# Reading an antibody interface, one substitution at a time

The target is an HTH lysR-type domain-containing protein from Actinomycetes. Domains of this family are typically the DNA-binding parts of bacterial transcription regulators.

Target sequence: MTLNFAQLRAFLAVVDEGGFGAAADALGITQSAVSHAVASLERSLGHAVLSRRGRSTPTSFGQELLVHARAAVTASAAITDLAERRPRRAARSGSPRRPSARDCCRTC

The binder is an antibody Fv, a heavy-chain and a light-chain variable domain, each numbered sequentially along its own chain.

Starting design: VH: QVQLVQSGAEVAKPGTSVKLSCKASGYFFVLYAIQWVKQRPGQGLEWIGTIDLLDNSTGYAQKFQGKATLTADKSSKTVYMHLSSLASEDSAVYYCARSFSGDPARFKYWGQGTSVTVSS VL: DIVMTQSHLSMSTSLGDPVSITCKASQDINDNLAWYQQKPGQSPRRLIYSASSRNIGVPDRFTGSGAGTDFTFTISSVQAEDLAVYYCQQTKSIPATFGGGTKLEIK

Structure prediction before any mutation:
């Protein structure tokens, strides 16, 4: 089983924002897209992560997952931070990567 | 509760620099990005740039390339904006605002603003 | 860059009257639009997101409508505390871009 980072982010957003609608607003996607991401995460893990009654309330499994999901996100940020502290190597010869509108704005 | 608390007002001479701060609390800091917005007196809102705490990328509007530099200290949950080579047009209120990582341009929460005055 | 245009720099109205503020985008942004209120000396406060959704705690008299390129923000019955500048902002992409603002004045 390979964990999907986008699905973990969707779960964390629902908990942190306090609902699917608020998470959809924060993420800039539809509420149905958030619901699909959380449902896919639950299928991958074999456990429900949010209570059906509470909507944004973690299940018992979801509460334990929260600890690990936040740790994983923190570790991912730390890995990226390590890479940014080192001088970038010269680009390898080959096909240039096409910039996206997002990449241009973020790195310009 | 989500809070963004910005540093106090600055008065600076032309040609110098200033470093502004935005301290976050009440949410999982590294899941988000901090956006910066400029507002000159009596003028509208102008986006400066973003720092994403998850992927550690930065991005700037073309007008602010070389003027603004964004950094973060994750341990103190604080983002900094360094403004260089100050001139009269840099006199403004500077806001930080929170967005989700990936920069969906959605700014629900704002800091109180920091006034910068560049005096000759 | 997506240019956001608010055609009126200011509008005067009387207490209790409705008012509508318009905003145009230079390209199709679907419903990716927010409306902000900024009172004198304060930071912007988001009232509307996704063109028509109100933030929690925003009174029912504030509504947003539109999609694509043409958007409208309406206050159904203007209150004294609504004295502010109102900005639209496209939320589709970075760089974030704002309309020039419309100042609401109360007679």
């Amino acid at each position: 089983m390979t964990l999907n980072f986008a699905q973990l982010r969707a779960f964390l957003a629902v908990v942190d924002e306090g609902g699917f609608g608020a998470a959809a607003d924060a993420l800039g996607i539809t509420q149905s897209a958030v619901s699909h991401a959380v449902a896919s995460l639950e299928r991958s893990l074999g456990h429900a992560v949010l209570s059906r009654r509470g909507r944004s309330t973690p299940t018992s499994f979801g509460q334990e997952l929260l600890v690990h999901a936040r740790a994983a996100v923190t570790a991912s940020a730390a890995i990226t931070d390590l890479a940014e502290r080192r001088p970038r190597r010269a680009a390898r010869s080959g096909s240039p990567r096409r910039p996206s509108a997002r990449d241009c704005c973020r790195t310009c | 509760q989500v809070q963004l608390v910005q540093s106090g007002a600055e008065v600076a001479k032309p040609g110098t620099s200033v470093k502004l701060s935005c301290k976050a609390s009440g949410y999982f800091f590294v899941l988000y990005a901090i956006q910066w917005v400029k507002q000159r007196p009596g003028q509208g809102l102008e986006w400066i740039g973003t720092i994403d705490l998850l992927d550690n990328s930065t991005g700037y509007a073309q007008k602010f390339q070389g003027k603004a530099t964004l950094t973060a200290d994750k341990s103190s949950k604080t983002v900094y904006m360094h403004l260089s080579s100050l001139a009269s047009e840099d006199s403004a209120v500077y806001y930080c605002a929170r967005s989700f990582s990936g920069d969906p341009a959605r700014f629900k929460y704002w800091g109180q603003g920091t006034s910068v005055t560049v005096s000759s | 860059d997506i240019v956001m245009t608010q055609s009126h720099l200011s509008m005067s109205t009387s207490l209790g009257d409705p008012v509508s503020i318009t905003c145009k985008a230079s390209q199709d942004i679907n419903d990716n639009l927010a409306w902000y209120q900024q009172k004198p000396g304060q930071s912007p406060r988001r009232l509307i997101y996704s063109a028509s959704s109100r933030n929690i705690g925003v009174p029912d008299r504030f509504t947003g409508s539109g999609a694509g390129t043409d958007f409208t923000f309406t206050i159904s019955s203007v209150q004294a505390e609504d004295l502010a500048v109102y900005y639209c902002q496209q939320t589709k992409s970075i760089p974030a871009t704002f309309g020039g603002g419309t100042k609401l004045e109360i007679k």

All structures and effects here are computed, by comparing modelled interfaces, and none is measured.

In the starting pose, the heavy chain does most of the work, lying against target helices. Phe100 in CDR-H3 packs against target Arg9, Ala13, Ala26 and Leu27. Phe28 and Leu31 in CDR-H1 cover target Arg70, Val73 and Leu12, while Tyr32 hydrogen-bonds to target Asp16 and Glu17. In CDR-H2, Asn56 hydrogen-bonds to the backbone of target Ala77. Charge pairs frame the site: heavy-chain Arg98 with target Glu17, and heavy-chain Arg106 and light-chain Arg46 with target Asp25. Heavy-chain Asp55 and Asp103 pair with target Arg102 and Arg106, late in the target chain. This design is the first incumbent.

1. What does a larger, aromatic side chain do at the edge of CDR-L3, in light-chain Ile94Phe? Predicted binding is reduced, and the incumbent stays. Ile94 makes only slight contact with target Cys105, and Phe94 holds no steady contact at all. Perhaps the bulkier ring fits poorly here, though so small a change in contact explains little.

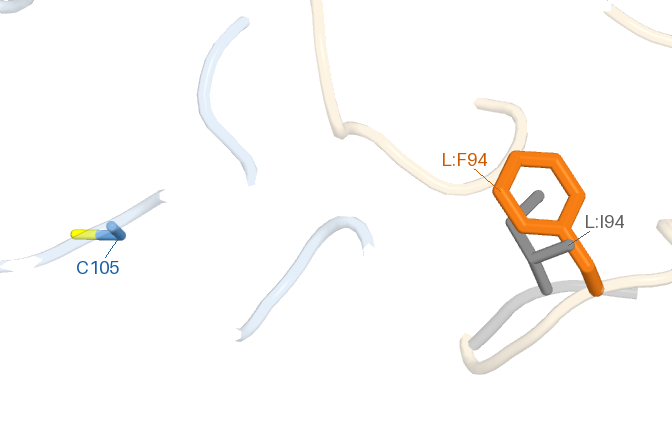
Light-chain Ile94Phe near target Cys105, with the old side chain gray, the new one orange and the target blue. The close-ups each come from a single predicted structure, whose polar contacts are dashed; the text goes by what most predictions agree on, which may be fewer bonds.

2. Light-chain Tyr49 is a framework residue beside the target. What if it becomes a long, positive side chain, Tyr49Arg? Predicted binding falls sharply, so the incumbent is kept. Tyr49 packs against target Asp25, but the model gives no reliable placement for the variant. An arginine near an aspartate sounds favorable, and the contacts cannot say why it fails here.

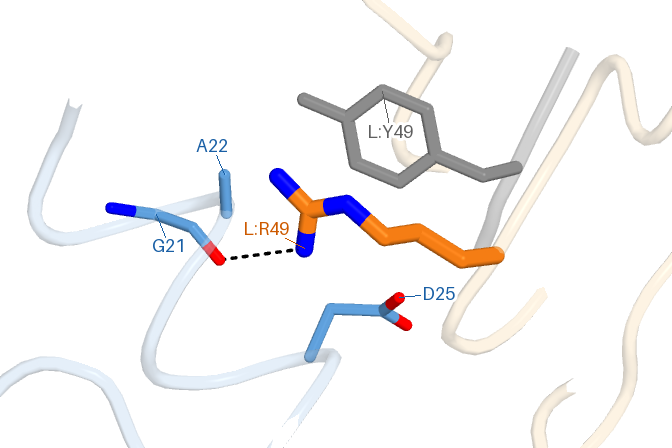
Light-chain Tyr49Arg, with target Gly21, Ala22 and Asp25.

3. Three heavy-chain substitutions now arrive together: Val30Ser and Tyr32Leu in CDR-H1, and Gly102Pro in CDR-H3. Can the interface absorb them? The step greatly reduces predicted binding, and none is carried forward. Tyr32 had hydrogen bonds to target Asp16 and Glu17, which leucine's side chain cannot make, a likely part of the loss. Val30 and Gly102 had only light contacts. With no dependable pose for the variant, the three effects cannot be separated.

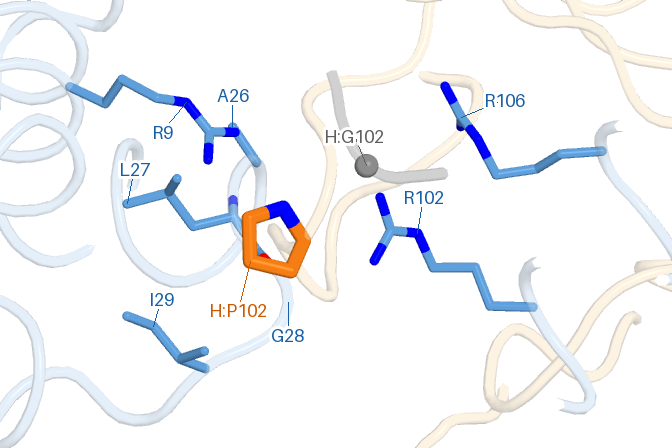
Heavy-chain Gly102Pro laid onto the earlier design's pose, with target Arg9, Ala26, Leu27, Gly28, Ile29, Arg102 and Arg106.

4. Can substitutions matter where nothing touches the target? Heavy-chain Asp52Arg, Thr58Pro and Gly59Asp, all in CDR-H2, test this. Predicted binding is again much reduced, leaving the incumbent in place. None of the three positions has steady target contact before or after, yet the pose shifts. Leu54 loses its packing on target Arg9, Asn56 its bond to the backbone of target Ala77, and Ser101 its backbone hydrogen bond to target Arg9. Why the pose moves is not clear from the contacts.

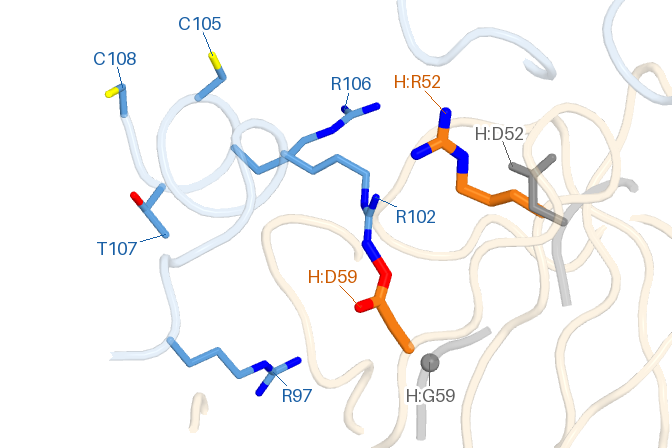
Heavy-chain Asp52Arg and Gly59Asp, with target Arg97, Arg102, Cys105, Arg106, Thr107 and Cys108.

5. Heavy-chain Asp103, in CDR-H3, forms a salt bridge with target Arg106. What follows from reversing its charge with Asp103Arg? Predicted binding is improved, and Arg103 joins the incumbent. The salt bridge disappears, but the new side chain packs against target Leu27 and Gly28. Arginine's greater length probably lets it cover this surface, which appears to be worth more than the lost charge pair.

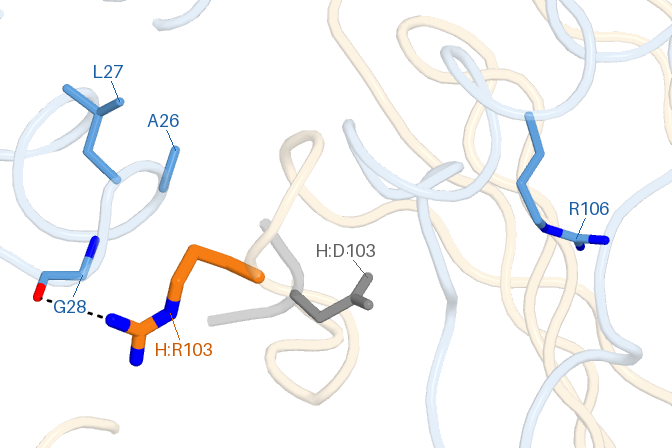
Heavy-chain Asp103Arg, with target Ala26, Leu27, Gly28 and Arg106.

6. How much rests on heavy-chain Arg106, also in CDR-H3? Arg106Gly removes its whole side chain. The result is a large drop in predicted binding, so Arg106 remains. It had paired with target Asp25, hydrogen-bonded to that residue's backbone and packed on target Gly28; glycine only grazes Asp25. The pose shifts too, and Asn56 loses its contacts with target Ala77 and Asp81. New contacts from Lys74 to target Asp81 and Ser101 to target Arg9 do not compensate. The missing positive charge is the likeliest cause.

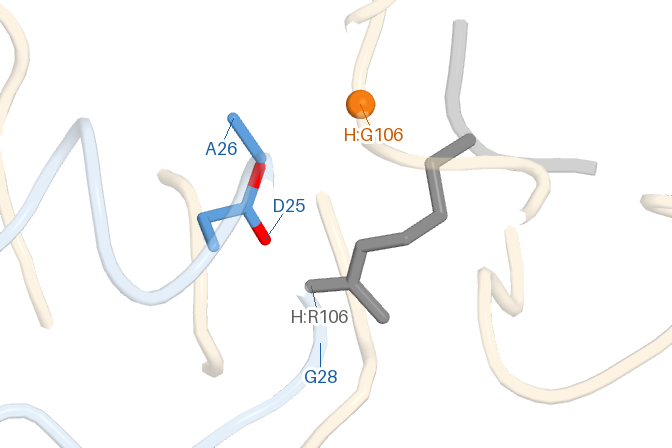
Heavy-chain Arg106Gly, with target Asp25, Ala26 and Gly28.

7. Next, heavy-chain Leu54Phe and Asp55His in CDR-H2 are combined with Pro104Asn in CDR-H3. Do they help as a set? They do: predicted binding is improved, and all three enter the incumbent. Phe54 packs on target Arg9, Val73 and Ser76, where Leu54 had met Arg9 and Ala77. Asn104 hydrogen-bonds to the backbone of target Ala26, a contact Pro104 lacked. His55 gives up a salt bridge with target Arg98 and touches the target only lightly. The pose also shifts, bringing Phe28 onto target Leu12. A broader aromatic face and a new polar contact may both contribute, but the shares are unknown.

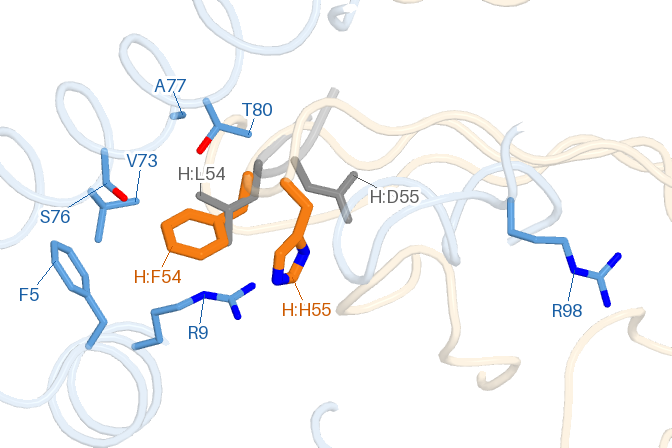
Heavy-chain Leu54Phe and Asp55His, with target Phe5, Arg9, Val73, Ser76, Ala77, Thr80 and Arg98.

8. Would another positive side chain serve at heavy-chain position 106? Arg106Lys keeps the charge but changes the shape. Predicted binding is greatly reduced, and the incumbent is unchanged. Lys106 still packs on target Gly28, but both the salt bridge and the hydrogen bond to target Asp25 are gone. Positive charge alone seems not to be enough; lysine's different head group does not recover arginine's contacts.

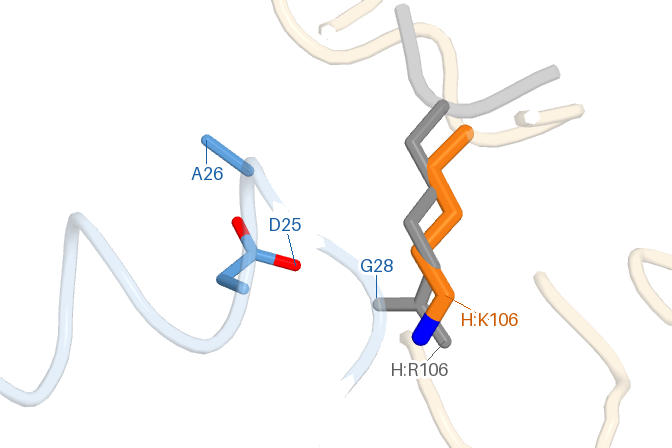
Heavy-chain Arg106Lys, with target Asp25, Ala26 and Gly28.

9. Consider heavy-chain Phe54His, in CDR-H2, together with Arg106Leu, in CDR-H3. Does a polar ring at one position and a greasy side chain at the other suit the site? The pair sharply lowers predicted binding and is dropped. His54 keeps packing on target Arg9 and Val73 and adds a hydrogen bond to Arg9. Leu106, however, merely brushes target Ala22 and Asp25. Losing the charge opposite Asp25 is a plausible main cause, though the pose shifts and the two substitutions are not tested apart.

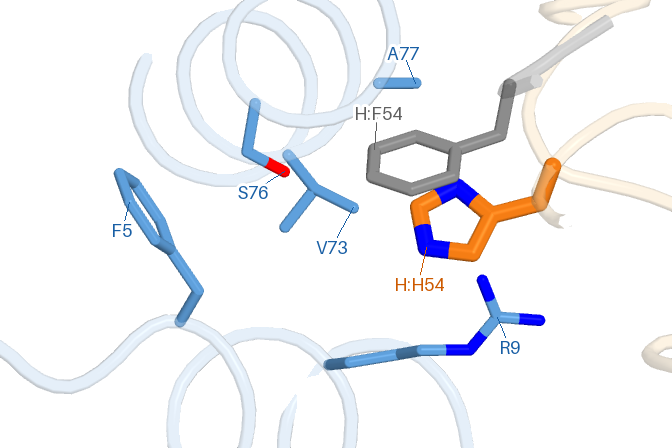
Heavy-chain Phe54His, with target Phe5, Arg9, Val73, Ser76 and Ala77.

10. Do the aromatic residues of the heavy chain have simple stand-ins? This step joins Phe28Met in CDR-H1, Thr58Ser in CDR-H2 and Phe100Asn in CDR-H3. Predicted binding drops by a large margin, so the incumbent holds. Met28 still packs on target Arg70 and Val73 but no longer on Leu12, and its backbone bond to target Asp16 is lost. Asn100 exchanges target Arg9 for Gly28, while Tyr32 loses Asp16 and Glu17 as the pose moves. Two aromatic rings have gone from a partly greasy surface, a likely cost that cannot be divided between them.

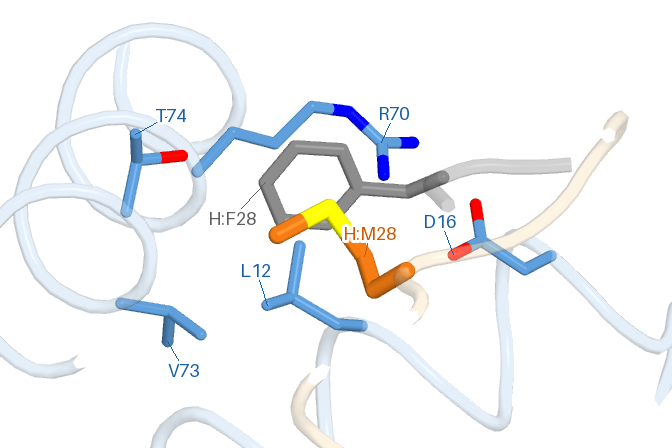
Heavy-chain Phe28Met, with target Leu12, Asp16, Arg70, Val73 and Thr74.

11. What about larger side chains in place of two glycines, heavy-chain Gly59Arg in CDR-H2 and Gly102Leu in CDR-H3? Predicted binding is essentially unchanged, and neither is adopted. Neither position has steady contact with the target before or after, which fits the flat result.

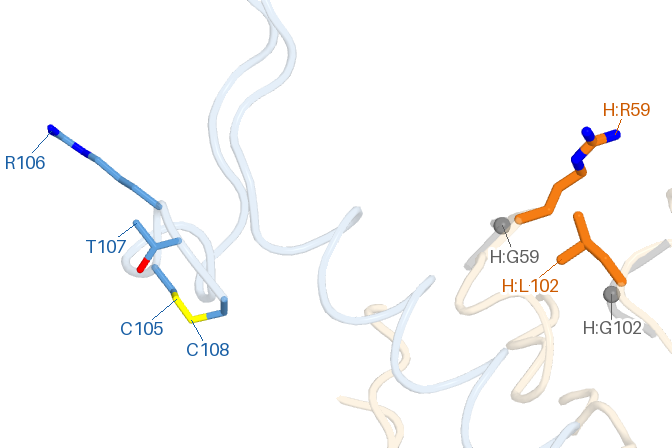
Heavy-chain Gly59Arg and Gly102Leu, with target Cys105, Arg106, Thr107 and Cys108.

12. Light-chain Tyr49Arg returns, now alongside heavy-chain Ser57Thr and Gly59Lys in CDR-H2. Does the new company matter? Predicted binding stays about level, so the incumbent is retained. This time Arg49 has a modelled place, packing on target Asp25 and forming a salt bridge with it. Meanwhile heavy-chain Arg106 loses its hydrogen bond to Asp25's backbone. The two arginines may be sharing one acidic partner, leaving little net gain.

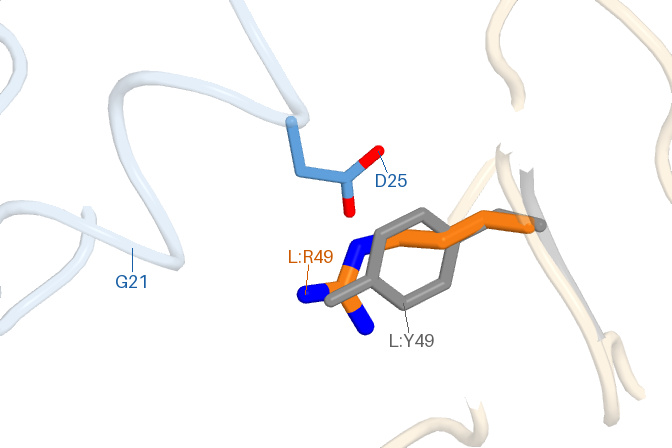
Light-chain Tyr49Arg, with target Gly21 and Asp25.

13. Could a smaller, uncharged polar side chain work at heavy-chain position 106, in Arg106Asn? Predicted binding is much reduced, and arginine stays. Asn106 packs on target Ala26 but makes none of the former contacts with Asp25. The pose shifts, and Asn104 loses its bond to the backbone of Ala26. Ser101 gains hydrogen bonds to target Arg9, without rescuing the design. Asparagine is shorter and carries no charge to answer the aspartate.

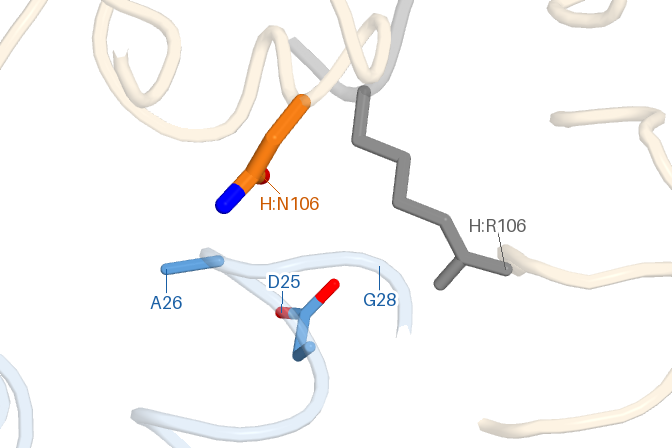
Heavy-chain Arg106Asn, with target Asp25, Ala26 and Gly28.

14. How does the incumbent respond to heavy-chain Leu53Val and Gly59Tyr, in CDR-H2, with light-chain Tyr49Lys? Predicted binding suffers a large reduction, and all three are left behind. Lys49 packs on target Asp25 much as tyrosine did, Val53 grazes target Ala77 as Leu53 did, and Tyr59 touches nothing steadily. Asn56 swaps the backbone of Ala77 for target Asp81, and Lys74 gains a salt bridge with Asp81. These contacts do not account for so large a fall.

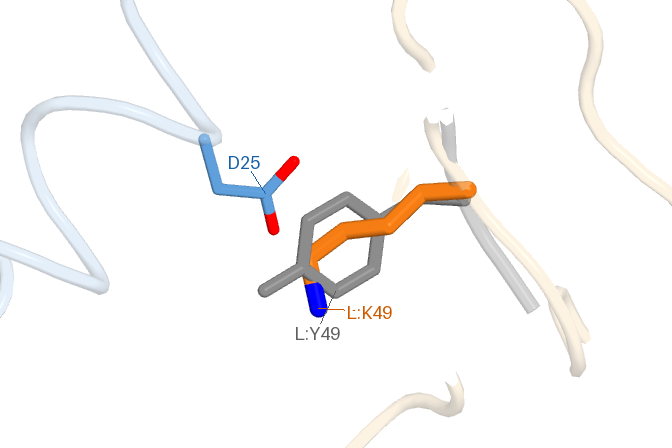
Light-chain Tyr49Lys, with target Asp25.

15. Finally, what comes of heavy-chain Leu53Phe, in CDR-H2, paired with light-chain Asn30Ser, in CDR-L1? Predicted binding is improved, and both are carried forward. Phe53 still only grazes target Ala77, and light-chain position 30 has no steady contact either way. As the pose shifts, Val30 packs on target Val73, Lys74 pairs with Asp81 and Phe100 regains Ala26, while Leu31 loses its backbone bond to Arg9. The first two gains also appeared in the previous step, which fared badly, so they cannot be the whole explanation.

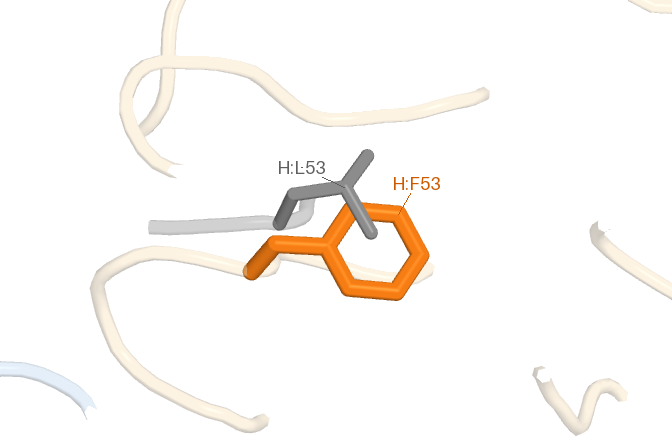
Heavy-chain Leu53Phe, with no target residue close enough to be drawn.

The last incumbent is the overall best, with predicted binding far better than the start. It carries heavy-chain Leu53Phe, Leu54Phe, Asp55His, Asp103Arg and Pro104Asn, and light-chain Asn30Ser.

Final design: VH: QVQLVQSGAEVAKPGTSVKLSCKASGYFFVLYAIQWVKQRPGQGLEWIGTIDFFHNSTGYAQKFQGKATLTADKSSKTVYMHLSSLASEDSAVYYCARSFSGRNARFKYWGQGTSVTVSS VL: DIVMTQSHLSMSTSLGDPVSITCKASQDISDNLAWYQQKPGQSPRRLIYSASSRNIGVPDRFTGSGAGTDFTFTISSVQAEDLAVYYCQQTKSIPATFGGGTKLEIK

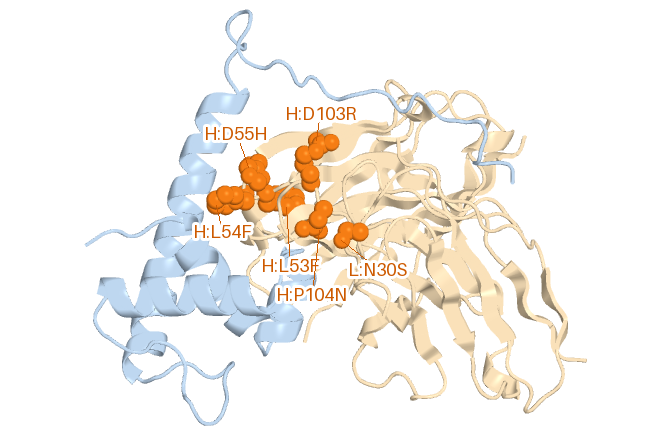
The whole final complex, target pale blue and binder pale orange, with side chains that differ from the start as orange spheres.

What does this target want from a binder? The predictions most clearly favor arginine at heavy-chain position 106, facing target Asp25. Glycine, lysine and asparagine each fail there alone, and leucine fails in a pair. At position 103, arginine is favored over aspartate, reaching target Leu27 and Gly28.

Aromatic side chains suit the greasy patches between target helices: Phe28 near Leu12 and Val73, Phe54 near Arg9 and Val73, and Phe100 near Ala13, Ala26 and Leu27. That support comes from grouped substitutions, so each ring's share remains uncertain. The same caution applies to Tyr32, which reaches target Asp16 and Glu17, and to Asn104, which bonds to the backbone of Ala26. Asn56, bonded to the backbone of Ala77, was never substituted, but it is worth keeping in view.

At light-chain position 49, tyrosine is the safer choice: arginine fails alone but is tolerated in one later combination, and lysine appears only in a failing one. Heavy-chain position 59 tolerates arginine or lysine in some combinations, without any predicted gain. Above all, the predictions advise against giving up the arginine opposite Asp25, and against assuming that residues far from the target are free to change.